# Fitting a minibinder to 4-carboxymuconolactone decarboxylase

How do you cover an oily protein surface without stranding the charged groups scattered through it? This site on 4-carboxymuconolactone decarboxylase from Alphaproteobacteria poses that problem. Its helices mix nonpolar side chains, which favor burial, with acids and bases, which need partners when they lose their surrounding water.

Target sequence: MSRLDFDENAFFQAGKEVWFEMRGPAVAQKAMDEAAQHEMTRDLRQFLFEHCFGAVWNRPGLERVTRSTITISVLTALGRTEELKSHIRMGLNNGLTREELKEIFLHVGVYAGVPTAVAAVRAAMEVFAELDKPAG

Starting binder, 67 residues: SEEIEEALAAFKPLFIATNRDFAERLGLDPDAPETQAYIENSWEFLAALIRGEGFTEEDKDLFIKMA

The two are predicted to dock like this:
Amino acid sequence: MSRLDFDENAFFQAGKEVWFEMRGPAVAQKAMDEAAQHEMTRDLRQFLFEHCFGAVWNRPGLERVTRSTITISVLTALGRTEELKSHIRMGLNNGLTREELKEIFLHVGVYAGVPTAVAAVRAAMEVFAELDKPAG
Amino acid sequence: SEEIEEALAAFKPLFIATNRDFAERLGLDPDAPETQAYIENSWEFLAALIRGEGFTEEDKDLFIKMA
Repeated sequence: MSRLDFDENAFFQAGKEVWFEMRGPAVAQKAMDEAAQHEMTRDLRQFLFEHCFGAVWNRPGLERVTRSTITISVLTALGRTEELKSHIRMGLNNGLTREELKEIFLHVGVYAGVPTAVAAVRAAMEVFAELDKPAG
Repeated sequence: SEEIEEALAAFKPLFIATNRDFAERLGLDPDAPETQAYIENSWEFLAALIRGEGFTEEDKDLFIKMA
């Protein structure tokens, strides 16, 4: 598959750095390489680096761990399980503890309902199981 | 629709201000023509995504998945 180029301007570079820090370099590079194989995913990744991770996540007004808490809460409430798993991993990398995740899910459950909280707990347990596996 | 256009119009000044601020934090001149073009092109991409112009529902879903 041909690899398409990104516009590696300063805005892009700032957002790329943030996302690589949160995701981890190896996983982030693989995802970036996959996005580069198609115009749509390349353009979406370009925009996300610039405007999600550069323009918003990198702002000093909230700590990165606080931004993860907000993101995880929104994804829990929306029932977006696969995206929630990704952001649980990034939240842990940004300094959330497993105990804090439990508190977040309980809190969201009060406002969004118990089935929402149960689904989020299941998603988190899958992430924990993956993280707790011995490296092959 | 009319609600989407009202939301876009209300959001655009915040988007511009946020990106001018981003440029400044990078040490760039927010009034430079290339910075203004960057912000305007970025806005046009976002507006098209929200309007669904050239984006399927799968593309919009993918955007969230990639975030």

The binder's first helix lies against target F11, H51, A55 and R59. Its second crosses target F47 and E50, and its third reaches target M40, L44 and R80.

All structures and binding outcomes here are computational estimates, and none has been measured. Each trial mutates the running best, which at first is the starting binder.

## 1. L62Y

When you put L62Y into the binder, predicted affinity for the target falls. Binder L62, in helix 3, rests against target L44. Tyrosine keeps that contact and reaches target T41, while binder M66 loses its own contact with T41. The larger ring may be crowding a neighbor. The starting binder remains the running best.

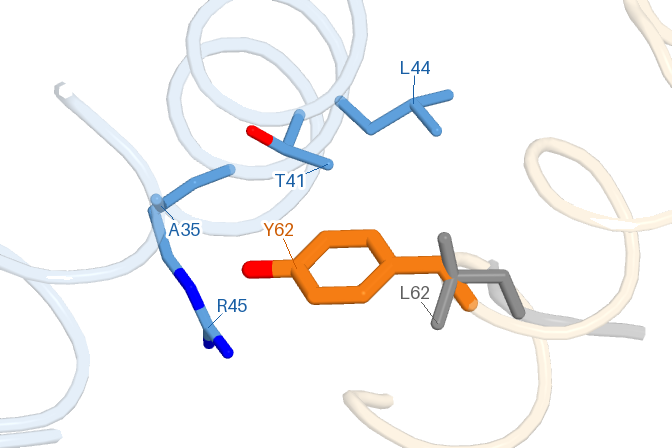
L62Y beside target A35, T41, L44 and R45, with the old side chain gray, the new one orange and target residues blue. Only one of the repeated predictions is pictured each time, with dashes for its possible hydrogen bonds; the text counts only contacts that most of the models share.

## 2. D21E+Y38H

Swapping in D21E+Y38H is predicted to give a stronger binder. In helix 1, the longer glutamate preserves the salt bridge to target R59. In helix 2, histidine still touches target F11, but it hydrogen-bonds to target E50 where tyrosine bonded to target H51. Binder R25 also gains a hydrogen bond to the backbone of target G54, while binder F15 and F22 reach target F47 and E50, respectively.

Giving the acidic E50 a partner plausibly helps, though neither mutation can be credited alone. Both are carried forward.

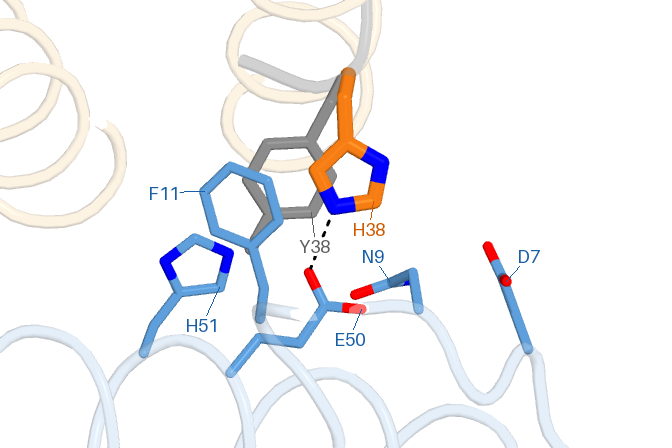
Y38H with target D7, N9, F11, E50 and H51.

## 3. F15L+L62R

The F15L+L62R variant is predicted to bind far less avidly than the running best. Binder F15, in helix 1, spans target F47 and H51, whereas leucine reaches only H51. Arginine at binder position 62 keeps target L44 and adds T41, as tyrosine did, but brings a charge to a nonpolar contact. The lost ring, the new charge or both could be responsible, and the pair is dropped.

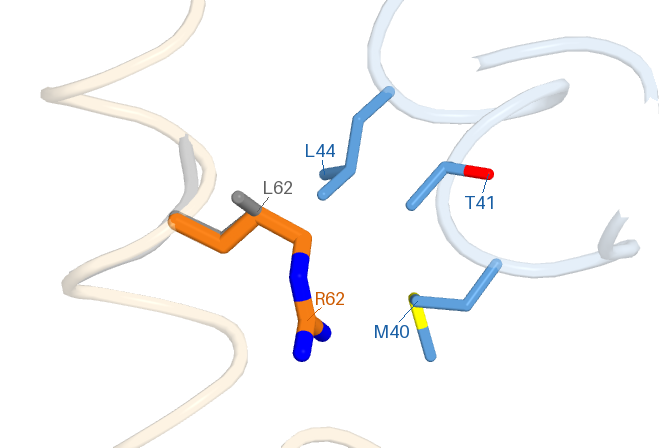
L62R with target M40, T41 and L44.

## 4. N19S+R25I

Here N19S+R25I is examined, and modelled binding is diminished by it. Both positions lie in helix 1. Binder N19 only grazes target F11, H51 and A55, and serine grazes F11 alone. Isoleucine removes the positive charge that binder R25 holds near target R59, but also gives up the packing against R59 and the bond to target G54. These combined losses may outweigh any relief from repulsion. Neither mutation is kept.

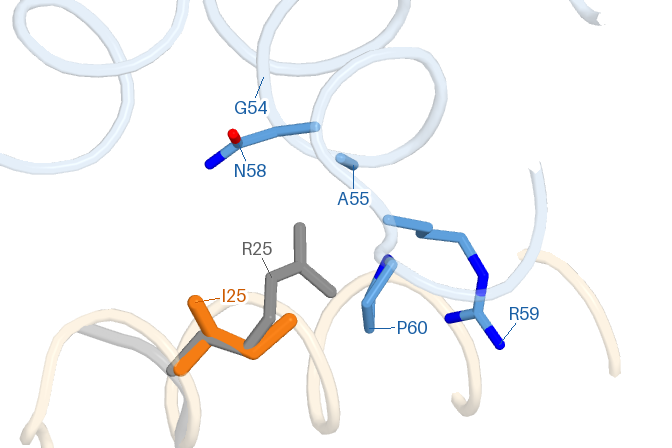
R25I with target G54, A55, N58, R59 and P60.

## 5. F22T+F63R

Consider F22T+F63R, which is expected to worsen binding greatly. Binder F22, in helix 1, covers target F11, A14, E50, G54 and A55, of which threonine retains just F11 and A55. Binder F63, in helix 3, nestles among target L44, F47 and L48, while arginine touches only L44. Small polar or charged side chains seem poor substitutes for rings on these largely oily patches, although their shares of the loss are unknown. The running best stands.

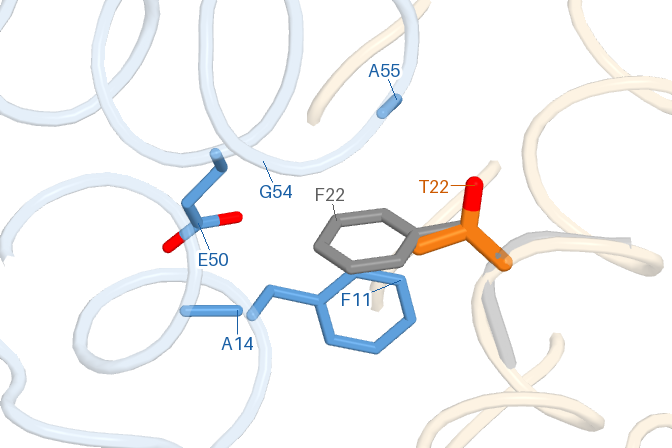
F22T with target F11, A14, E50, G54 and A55.

## 6. S42N

When you put S42N into the binder, computed affinity rises. Binder S42, in helix 2, scarcely reaches target F47 and E50. The longer asparagine lies against F47 and hydrogen-bonds to E50, and binder I39 now meets target F11.

An amide can donate a hydrogen bond to a carboxylate while resting beside a ring, which probably suits this mixed surface. The gain comes even though binder F22 leaves target E50 and binder R25 loses its bond to target G54. S42N joins the running best.

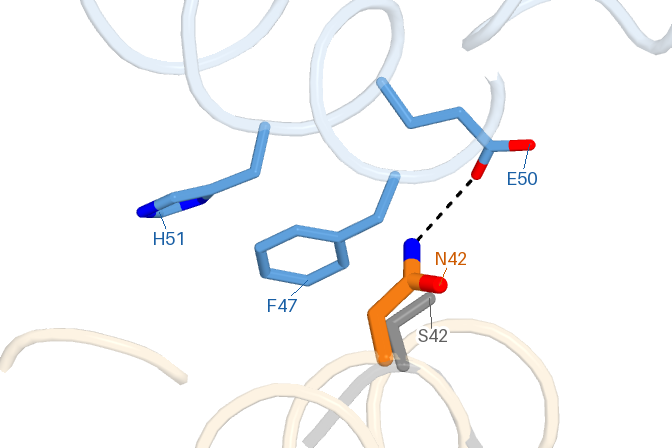
S42N with target F47, E50 and H51.

## 7. A23R+F55Q

Swapping in A23R+F55Q is predicted to leave a much weaker binder. In helix 1, arginine leans on target F11, which alanine hardly reached. In the loop before helix 3, glutamine abandons the contact that binder F55 made with target M40. Binder I39 also leaves F11. Aromatic rings pair well with methionine, so losing that pairing is one plausible cause. Both mutations are discarded.

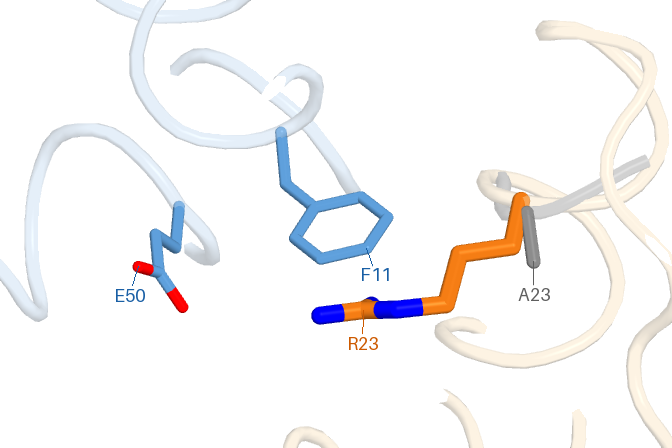
A23R with target F11 and E50.

## 8. F22L+M66F

The F22L+M66F variant is expected to bind less avidly than the running best. Leucine at binder position 22 stays nonpolar but no longer reaches target A14. In helix 3, phenylalanine keeps the contacts of binder M66 with target T41, L44 and R45 and adds A35 and L48. The wider coverage may fail to repay the loss at position 22, or the rigid ring may itself fit awkwardly. The pair is not kept.

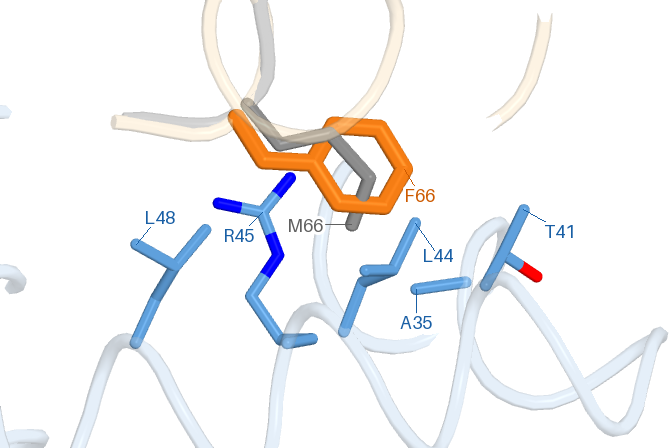
M66F with target A35, T41, L44, R45 and L48.

## 9. L46P

Here L46P is examined, and predicted binding is sharply diminished. Both leucine and proline touch target F47, but binder N42 loses its contact with that ring and binder I39 loses target F11. The likely trouble is in the backbone: proline lacks the amide hydrogen that holds a helical turn together, so it may distort helix 2. Leucine stays.

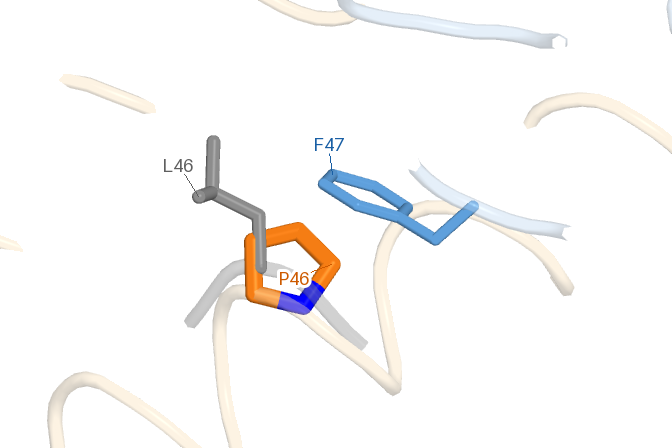
L46P with target F47.

## 10. K65R

Consider K65R, which leaves modelled binding about the same. Lysine and arginine both lie against target E83 from helix 3, and no other contact changes. Each offers a long, positively charged side chain beside an acid, and arginine's broader tip apparently adds little. The running best keeps lysine.

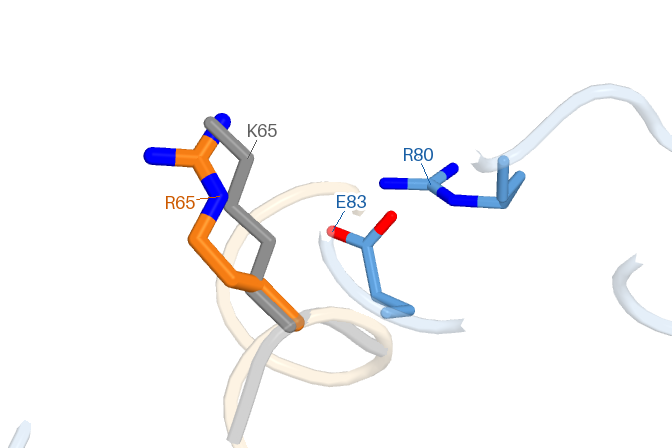
K65R with target R80 and E83.

## 11. A23V+F55E

When you put A23V+F55E into the binder, predicted affinity falls steeply. Valine makes fuller contact with target F11 than alanine does, but glutamate in the loop lets go of target M40. Binder D59 also loses M40, and binder L28 loses F11.

The resemblance to trial 7 suggests that binder F55 matters. However, both trials also enlarge position 23, so crowding there remains another explanation. Neither mutation is carried forward.

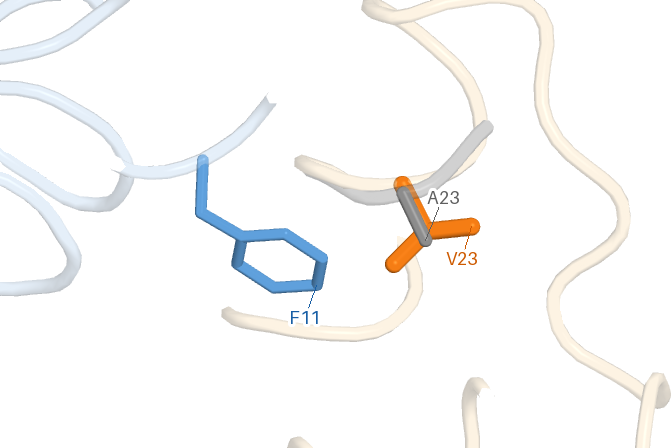
A23V with target F11.

## 12. D59Y+A67L

Swapping in D59Y+A67L is expected to weaken binding. Tyrosine in helix 3 touches target M40, just as aspartate did. At the binder's C-terminus, leucine keeps the backbone hydrogen bond to target H87 and adds packing against target L48, C52 and F53. These seemingly favorable contacts do not explain the outcome. The running best is unchanged.

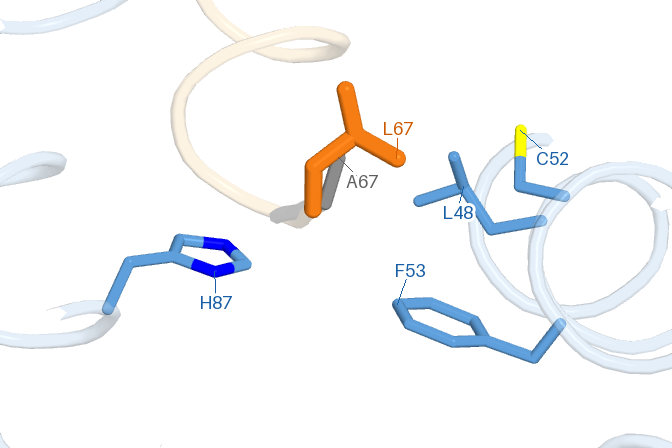
A67L with target L48, C52, F53 and H87.

## 13. M66L

The M66L variant is predicted to bind about as well as the running best. Like methionine, leucine sits against target T41, L44 and R45 and keeps the backbone hydrogen bond to R45. Binder L62 additionally reaches T41. A nonpolar side chain of similar size appears to do the same job, and with no clear gain, methionine stays.

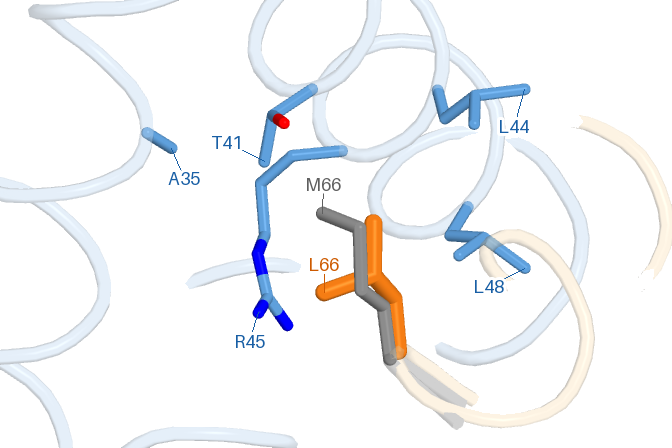
M66L with target A35, T41, L44, R45 and L48.

## 14. R25D+F45I

Here R25D+F45I is examined, and computed binding is greatly diminished. Reversing the charge of binder R25 might seem attractive beside target R59, but the short aspartate finds no lasting contact. In helix 2, binder F45 spans target D43, L44 and F47, whereas isoleucine touches only F47. Binder D59 also loses target M40. The pair probably suffers from surrendering packing without gaining a salt bridge, and it is dropped.

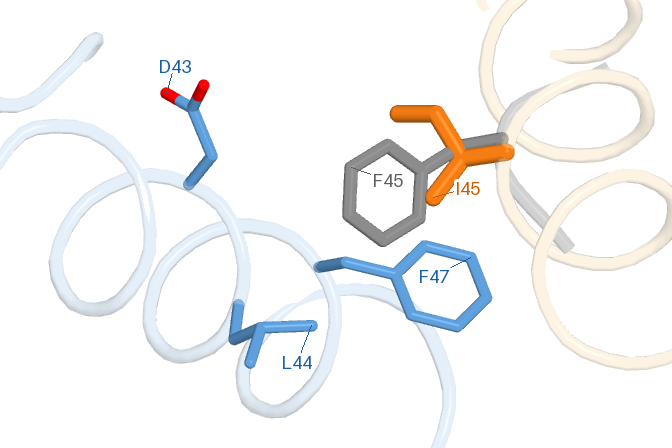
F45I with target D43, L44 and F47.

## 15. R25Y

Consider R25Y, which is predicted to leave binding essentially alone. Tyrosine settles against target N58 instead of R59, removing the close approach of two positive charges. Arginine therefore seems replaceable, at least by a residue that still touches the target. This hints that the partner mutations contribute to the losses in trials 4 and 14, without proving it. The running best retains arginine.

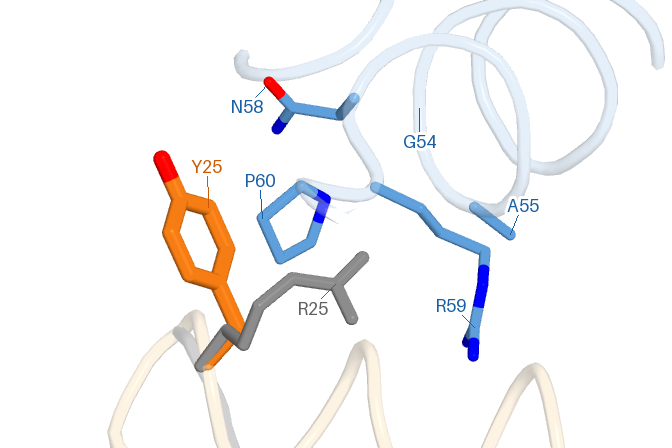
R25Y with target G54, A55, N58, R59 and P60.

## 16. L28G

When you put L28G into the binder, predicted affinity holds. Binder L28, in the loop after helix 1, touches target F11, and glycine gives up that contact. Meanwhile, binder L26 gains target A14. Since binder F22, L26, H38 and I39 still surround F11, the loop's contribution may be redundant. The mutation is not carried forward.

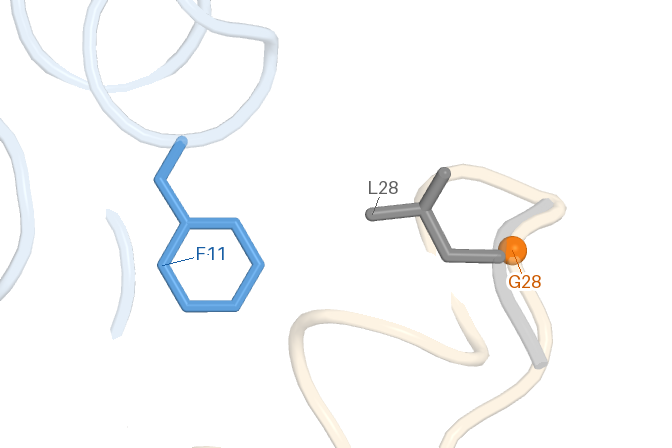
L28G with target F11.

## What this target wants from a binder

The overall best design carries D21E+Y38H+S42N. It is predicted to bind far better than the starting binder, and its interface is modelled with confidence.

Final sequence: SEEIEEALAAFKPLFIATNREFAERLGLDPDAPETQAHIENNWEFLAALIRGEGFTEEDKDLFIKMA

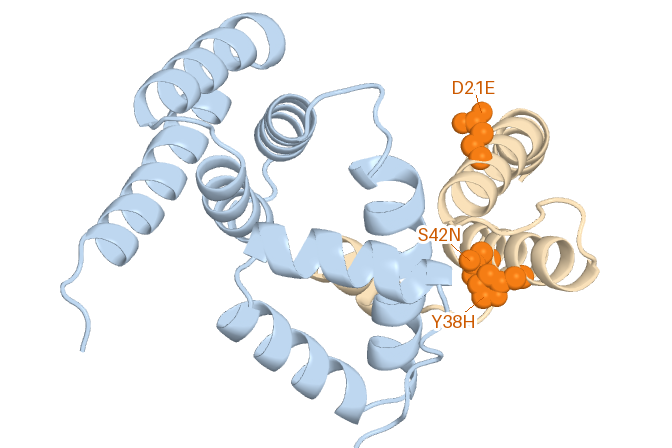
The final complex, with the target pale blue, the binder pale orange and the side chains changed by D21E+Y38H+S42N as orange spheres.

The predictions favor polar partners for the target's charged groups. Binder H38 and N42 both hydrogen-bond to target E50, while binder E21 pairs with target R59. Of these, only the asparagine's benefit is shown in isolation.

Around them, the predictions favor broad aromatic packing: binder F15 on target H51, F22 on the patch around target F11 and A14, F45 and F63 on target L44 and F47, and F55 on target M40. Every variant that replaces one of these rings fares worse, though each also carries a second mutation. In helix 3, the predictions favor leucine at binder position 62 and accept methionine or leucine at 66. There is also latitude for tyrosine at 25, glycine at 28 and arginine at 65.

The predictions argue against proline at binder position 46, tyrosine at 62, and smaller or polar replacements for the interface phenylalanines. Added bulk at 23, 59, 66 or 67 also deserves caution, since it appears only in pairs with weaker predicted binding, even when the new side chain touches more of the target.